# Reading a minibinder interface on a Bacillota effector-binding protein

A lone tyrosine stands on one helix of this site, among hydrophobic side chains, acidic residues and proline-bearing loops. The target is a Bacillota protein annotated as transcription activator effector binding, possibly just one domain of it, and its partner is a 67-residue minibinder.

Target sequence: MIESGKEFIMENVLSLRKKMTQKELDNQLEKIGEFLQNNGATQAGPIVTVTFGIETKEREPLLDMEILVPMDKELELSGDYVFKPLFRITNAVYARHKGNPADLQRTYNEMILFIQENNLQQITVGYNVLINEPMPGLTLDDMIIDVYIGINPNIL

Starting binder: MSDPNRVRMRFEGNSLIVRLPDGNEFRFTFDGDDDDDDDVVEYEFDDDPEERRNFLLFLLALNRDPQ

Folding the sequences together gives this model.
């Protein structure tokens, strides 16, 4: 279930790092979709999220997070969007979560225990990869999320 | 008592309840019920695949290792 020494790679990545509420995230994801469409590009793989911190703003969560969207081509990006020709996590601890995303914290807990038990050193926060997107006929229990946590390669 | 040191999520009917490590609790409703509760952020959710995907990405983003 939990594996070490894993690698995750995406090319032509649009990156957005911002502190966002749920509604702001929804708006930014919609804007990214419109931007791709207006520039003749499409999403070429799963969307990845990574959270660096969570605060409370006016009685709602405020997420310091990054959104990573692989594109099918290079685009000139500007403003808040950063282009990454290559996004790569090497030597990661990996787990596949099958089921309701609300239970994902349990998978994270297991991964942290694995890291501790194997005397590994985490060097990144967890990267959430939404493997299958919701489609008619799928439920939350049908979701598949991959989690990658980067590990210091210089610790044996 | 509950363990408040982690983000916790549970469903109540068609609402998702999120509890942050600082003890704050939030409610997100899938069918768009009006929010009359204090300390709950209501999220109206149409059955639109894009909006559903975006809410799922929000759910994923709530899950991090608090290192």
């Amino acid at each position: 279930m939990i594996e070490s020494g894993k690698e995750f790679i995406m090319e032509n990545v649009l990156s957005l790092r911002k502190k966002m509420t749920q509604k702001e995230l929804d708006n930014q994801l919609e804007k990214i979709g419109e931007f791709l469409q207006n520039n003749g590009a499409t999403q070429a793989g799963p969307i990845v999220t990574v959270t660096f911190g969570i605060e409370t703003k006016e009685r709602e969560p405020l997420l310091d997070m990054e959104i990573l969207v692989p594109m099918d081509k290079e685009l000139e990006l500007s403003g808040d969007y950063v282009f990454k020709p290559l996004f790569r996590i090497t030597n990661a601890v990996y787990a596949r979560h099958k089921g309701n995303p609300a239970d994902l914290q349990r998978t994270y807990n297991e991964m942290i225990l694995f890291i501790q038990e194997n005397n590994l050193q985490q060097i990144t926060v967890g990267y959430n990869v939404l493997i299958n997107e919701p489609m008619p006929g799928l439920t939350l229990d049908d979701m598949i999320i991959d989690v990658y946590i980067g590990i210091n390669p210089n610790i044996l | 008592m509950s363990d408040p040191n982690r983000v916790r999520m549970r469903f109540e009917g068609n609402s998702l309840i999120v509890r942050l490590p600082d003890g704050n609790e939030f409610r997100f409703t899938f069918d768009g019920d009006d929010d009359d509760d204090d300390d709950v952020v209501e999220y109206e959710f149409d059955d639109d695949p894009e909006e559903r995907r975006n809410f799922l990405l929000f759910l994923l983003a709530l899950n991090r290792d608090p290192q």

All structures and binding outcomes here are computed, and only experiments could confirm them. Changes are always in the binder, and each mutant is compared with the baseline, the best design so far.

## The acidic residues and the binder helix

What does N24R/N54R/L56A do? Binder N24, on strand 3, has no steady partner. On the helix, N54 hydrogen-bonds to target D26, and L56 lies against target P101, P134, L140 and M143.

Prediction: The mutant ranks far better and becomes the baseline. R24 and R54 form salt bridges with target D141 and D26 respectively, while A56 keeps only target M143. Charge pairing probably helps, though the three effects cannot be separated.

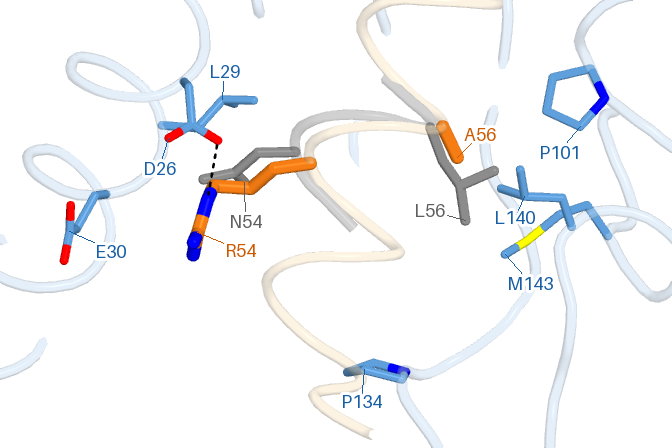
N54R and L56A near target D26, E30, P134 and M143, with old side chains gray, new ones orange and target residues blue. The close-ups each come from a single predicted structure, whose polar contacts are dashed; the text follows the consensus of the predictions, so the two can differ.

How does E50P/F58V fare? Both sit in the helix, where E50 touches target P134 and F58 meets target Q22, L25, P61 and L63.

Prediction: It ranks far worse. No reliable bound arrangement emerges, so contacts offer no explanation, although proline and valine both tend to weaken helices.

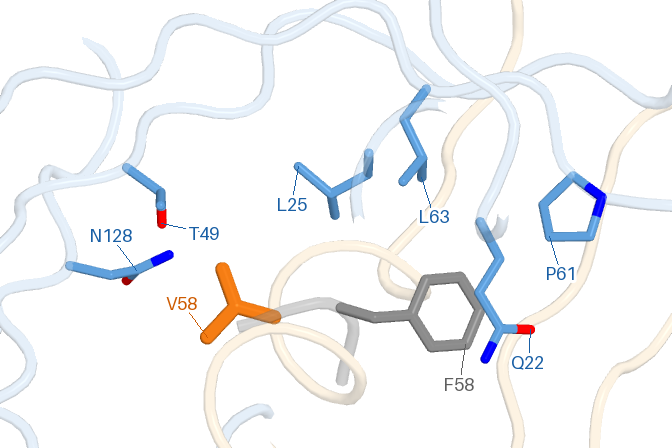
F58V overlaid on the baseline pose, near target Q22, L25, P61 and L63.

## The target's loops and the patch around Y108

What follows from T29A/D39A/R52I? Strand residue T29 has no steady contact, and loop residue D39 pairs with target R59. Helix residue R52 touches target L138, T139 and M143, hydrogen-bonding to the L138 backbone.

Prediction: Predicted affinity rises, and all three changes carry forward. I52 rests on target L138 and T139, A39 stays against target R59, and A29 grazes target I54. A compact hydrophobic side chain may suit the L138 loop better than arginine.

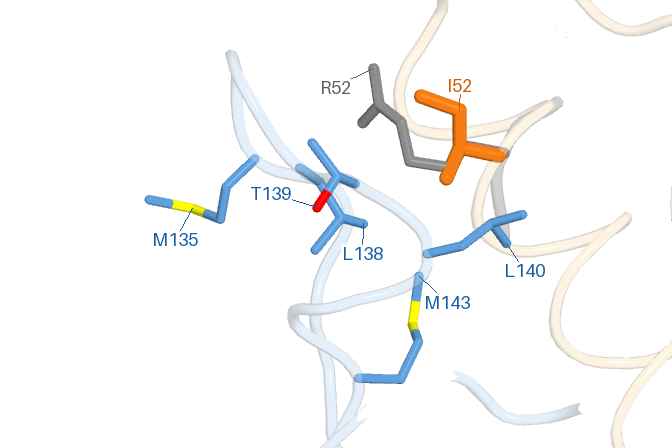
R52I beside target L138, T139 and M143.

What about V41M/D65L? V41, on strand 4, touches target E60. D65, in the tail after the helix, hydrogen-bonds to target Q122 and touches V125.

Prediction: This mutant ranks better and is the new baseline. L65 nestles among target Y108, I112, V125 and I149, while M41 spans target E60 and P61. Covering a greasy patch with leucine instead of a carboxylate plausibly outweighs the lost hydrogen bond, though methionine may contribute.

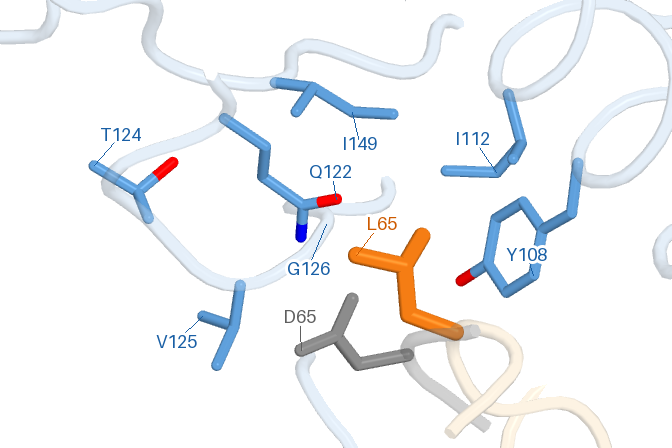
D65L among target Y108, I112, Q122, V125 and I149.

## The end of the binder helix

How does E50R/L60A/N63G compare? E50 touches target P134, and L60 meets target N128 and I145. N63, just past the helix, hydrogen-bonds to the backbone of target P101 and Q105 and leans on L104 and Y108.

Prediction: The ranking is about the same, and the baseline stays. R50 still touches target P134, A60 makes a backbone hydrogen bond to target N128, and G63 keeps only faint contacts. Gains and losses may cancel.

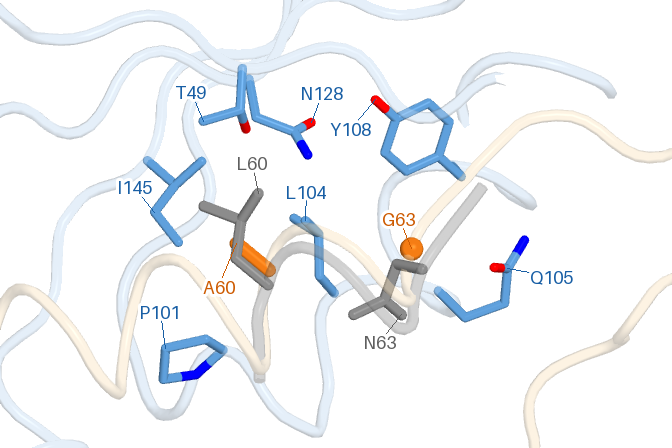
N63G and L60A near target Q105, Y108, N128 and I145.

What happens with Y43G/N63L/R64E? Alongside N63 and its hydrogen bonds, this alters strand residue Y43, which touches target Q22 and bonds to E60. Tail residue R64 lies on target T51 and G53, with a backbone hydrogen bond to Q105.

Prediction: Predicted affinity falls sharply. G43 has no steady contact, L63 retains only target L104, and E64 skims target T51 and Y108. Losing hydrogen bonds at all three positions is a likely cause.

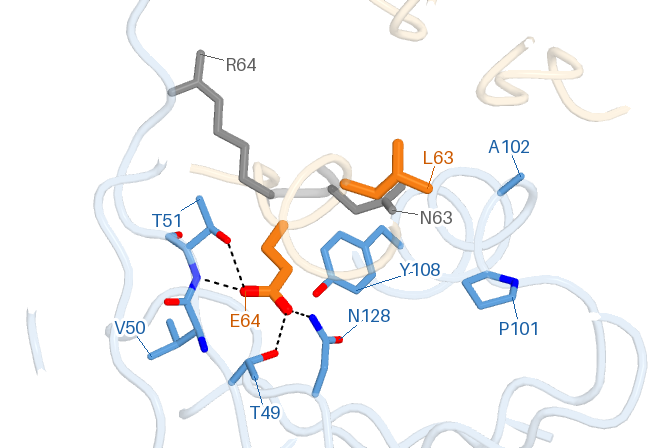
R64E and N63L near target T51, P101 and Y108.

Where does G32K/N63G land? Loop residue G32 has no steady partner, while N63 bonds to the backbone of target P101 and Q105.

Prediction: It ranks worse. K32 reaches target T56, but G63 loses those bonds, and binder D31 loses its hydrogen bonds to target I54. Either loss could matter.

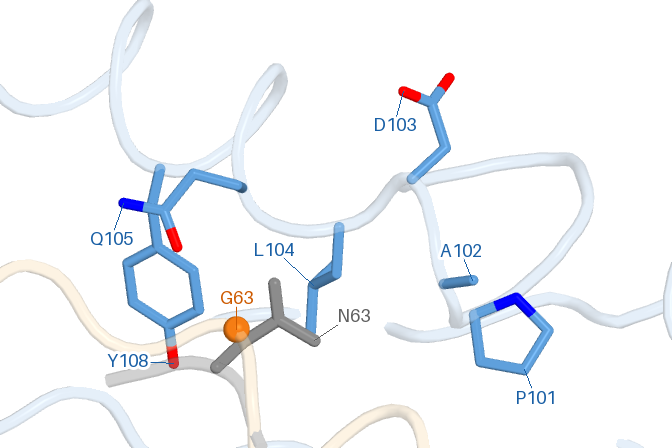
N63G beside target P101, L104, Q105 and Y108.

## The surface around target P134

What is the effect of L20F/I52V/A56L? L20, on strand 2, grazes target N100, I52 rests on target L138 and T139, and A56 touches target M143.

Prediction: The mutant is predicted to bind worse. F20 gains target A102 and L140, V52 moves to target P134, and L56 spreads across that area. Binder Y43 loses its bond to target E60, so the added bulk may disturb the fit elsewhere.

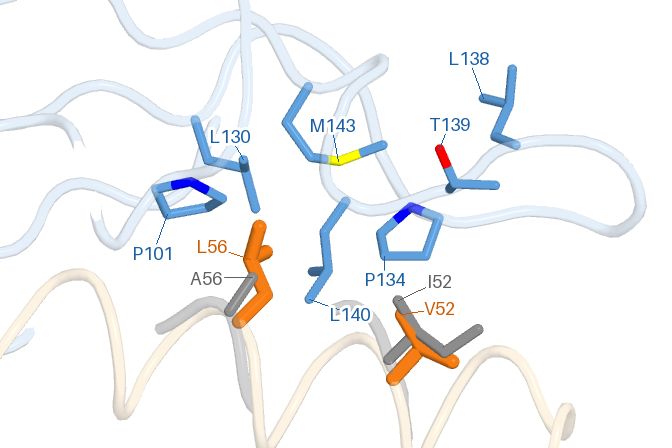
A56L and I52V near target P134, L138, L140 and M143.

## The binder's tail and sheet

How does E12D/L60A/R64G rank? Strand residue E12 has no steady contact, L60 meets target N128 and I145, and R64 lies on target T51 and G53.

Prediction: Worse than the baseline. D12 stays unengaged, A60 bonds through its backbone to target N128, and G64 makes only glancing contacts. Binder D31 lets go of target I54, suggesting that R64 helps seat the binder along this strand.

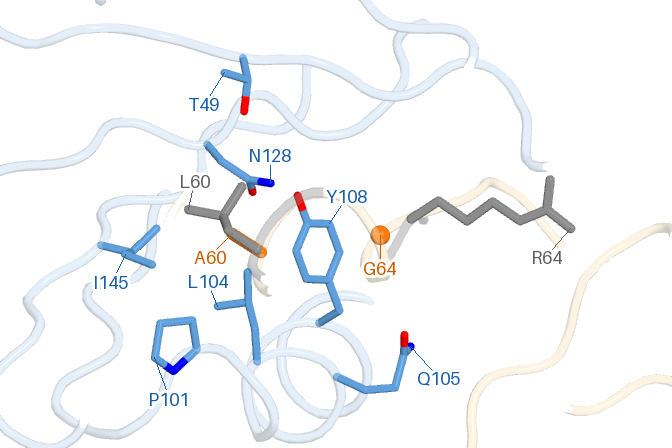
L60A and R64G near target Q105, Y108, N128 and I145.

What comes of N63G/R64G? These neighbors both hydrogen-bond to target Q105, and between them touch target L104, Y108, T51 and G53.

Prediction: There is a large fall in predicted affinity. G63 forms a backbone bond with target Q105, but G64 only brushes the surface. Adjacent glycines remove packing and probably make the tail costlier to hold still.

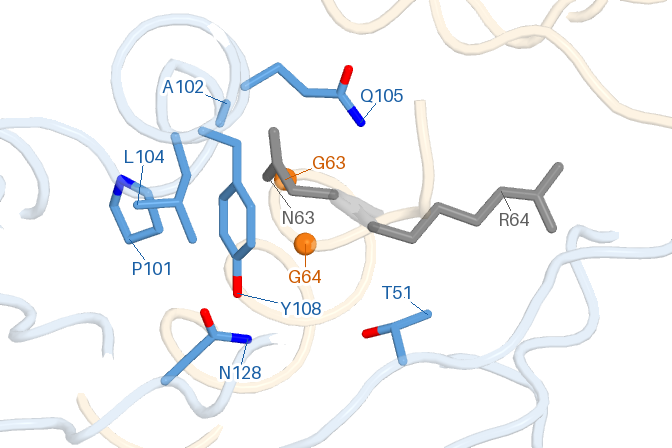
N63G and R64G near target T51, L104, Q105 and Y108.

What does L20T/F28W/E50L bring? In the sheet, L20 grazes target N100 and F28 touches target A102, while helix residue E50 meets target P134.

Prediction: It ranks far worse. Each new residue keeps the same partner, so local contacts do not explain the drop. Binder D31 loses target I54, perhaps because the sheet adjusts.

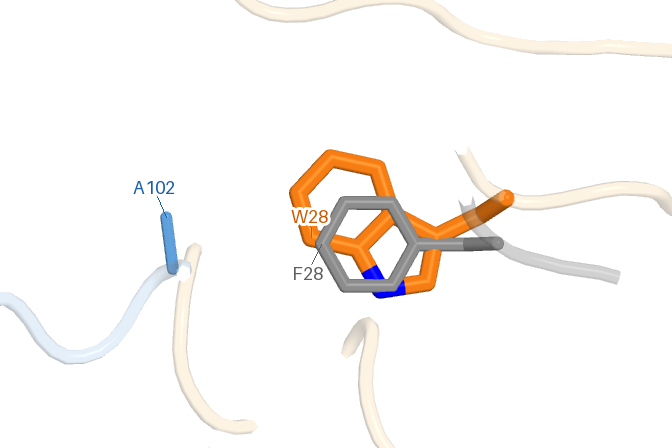
F28W beside target A102.

And E50R/R64G? E50 sits against target P134, and R64 against target T51 and G53.

Prediction: Predicted affinity falls. R50 keeps its contact, while G64 retains the backbone bond to target Q105 but loses the packing. Since E50R appears earlier in a neutral mutant, R64G is the likelier cause.

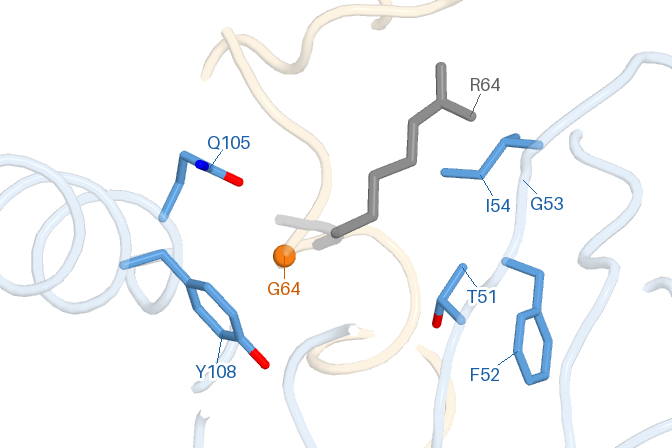
R64G near target T51, G53, I54 and Q105.

How does L60A/R64G do by itself? L60 contacts target N128 and I145, and R64 covers target T51 and G53.

Prediction: This pair is predicted to bind worse, as it is with E12D, which therefore seems unimportant. A60 gains its backbone bond to target N128, apparently too little to offset the lost packing and binder D31's lost bonds to target I54.

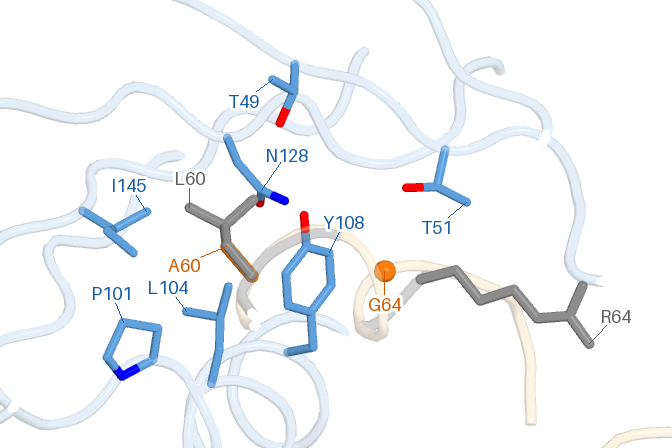
L60A and R64G near target T51, Y108, N128 and I145.

What results from V7A/D48S/N63G? Neither strand residue V7 nor loop residue D48 steadily contacts the target, whereas N63 bonds to target P101 and Q105.

Prediction: The mutant ranks worse. A7 and S48 remain unengaged, G63 makes little contact, and binder R54 loses its salt bridge to target D26. Indirect effects may add to the cost of removing asparagine.

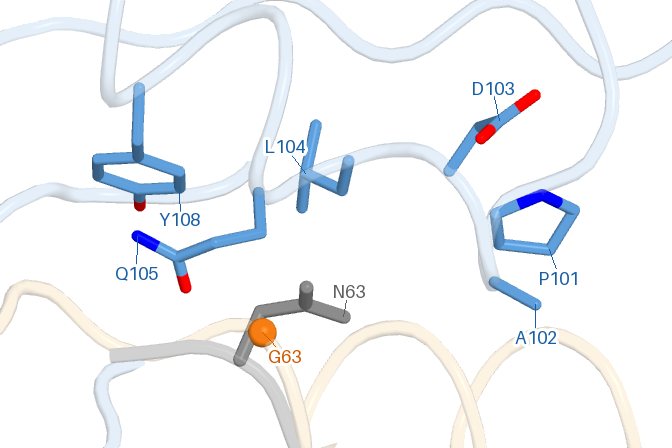
N63G near target P101, L104, Q105 and Y108.

## Along the binder helix

Where does Y43F/R54M/A61G rank? Y43 hydrogen-bonds to target E60, and R54 pairs with target D26 and E30. Helix residue A61 touches target M65 and makes a backbone bond to T51.

Prediction: Far worse, and the binder shifts position. M54 has no steady partner, while F43 and G61 hardly reach the target. Losing several polar anchors together probably unseats it.

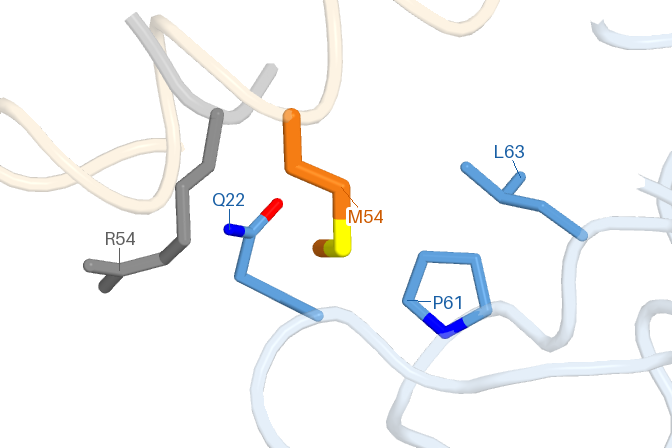
R54M with the old binder overlaid on the mutant's pose, showing target Q22, P61 and L63.

What does L60A/N63G do alone? L60 meets target N128 and I145, and N63 bonds to target P101 and Q105.

Prediction: Predicted affinity is essentially unchanged, and the baseline stays. The result matches the version with E50R, so that change seems neutral. A60's backbone bond to target N128 may compensate for G63's sparse contacts, since the N63G mutants lacking L60A all rank lower.

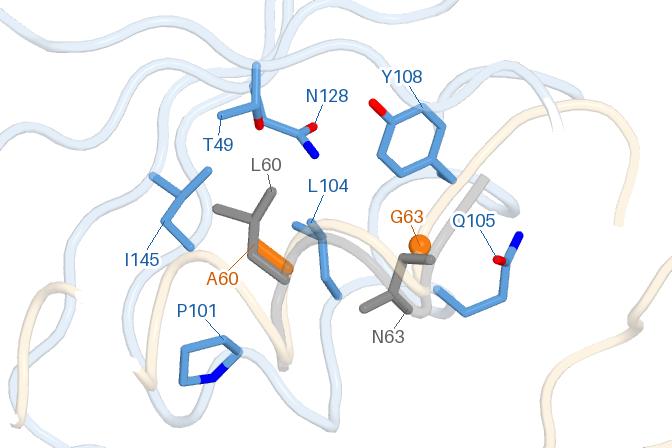
N63G and L60A beside target P101, Q105, Y108 and N128.

How does R24N/R54D/R64V turn out? R24 pairs with target D141, R54 with target D26 and E30, and R64 lies on target T51 and G53.

Prediction: It is predicted to bind far worse. N24 loses contact, D54 brings negative charge close to target D26, and V64 touches target T51 and I54. Trading salt bridges for repulsion is a likely contributor.

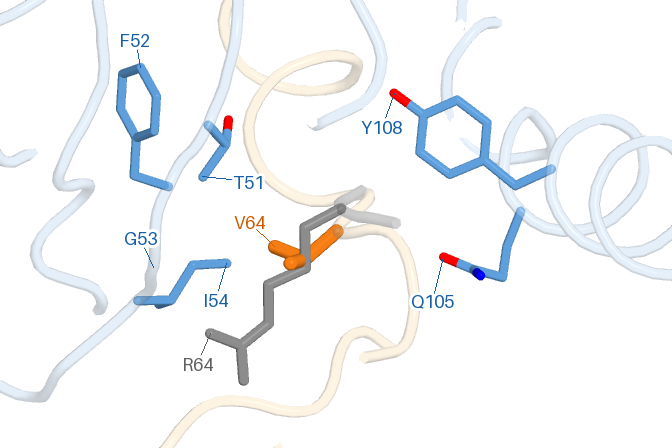
R64V near target T51, G53, I54 and Q105.

What happens with F30E/F58Q? Loop residue F30 covers target I54 and T56, and F58 meets target Q22, L25 and L63.

Prediction: Predicted affinity falls steeply. E30 hydrogen-bonds to target T56 but leaves I54, and Q58 no longer reaches target L63. Polar groups seem poor substitutes for rings on these partly hydrophobic surfaces.

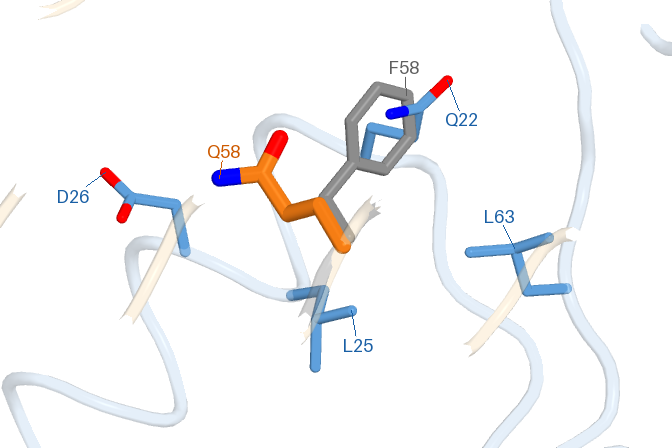
F58Q near target Q22, L25, D26 and L63.

## What this target wants from a binder

The best design is the baseline reached with V41M/D65L. It carries N24R/T29A/D39A/V41M/R52I/N54R/L56A/D65L, ranks far better than the start, and has a confidently modelled interface.

Final binder: MSDPNRVRMRFEGNSLIVRLPDGREFRFAFDGDDDDDDAVMEYEFDDDPEEIRRFALFLLALNRLPQ

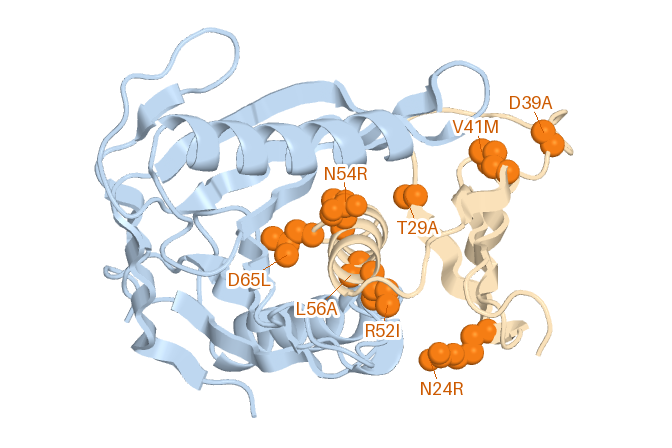
The final complex, with the target pale blue, the binder pale orange and side chains that differ from the start as orange spheres.

The predictions favor arginines at binder positions 24 and 54, facing target D141 and the D26 and E30 pair. They also favor hydrophobic cover: L65 on the target's Y108 patch, I52 by target L138, M41 by target P61, F30 by target I54 and F58 by target L25 and L63. Position 56 seems to prefer alanine to leucine.

The better-ranked designs keep binder R64 against target T51 and G53, along with hydrogen bonds from binder D31 to target I54 and from binder Y43 to target E60. Binder N63 appears replaceable by glycine only alongside L60A. Because changes come in groups, these individual preferences remain inferences. The predictions disfavor acids at 54 or 64, glycine at 64, polar replacements for the two phenylalanines, helix-weakening residues, and extra bulk that gains local contacts while loosening others.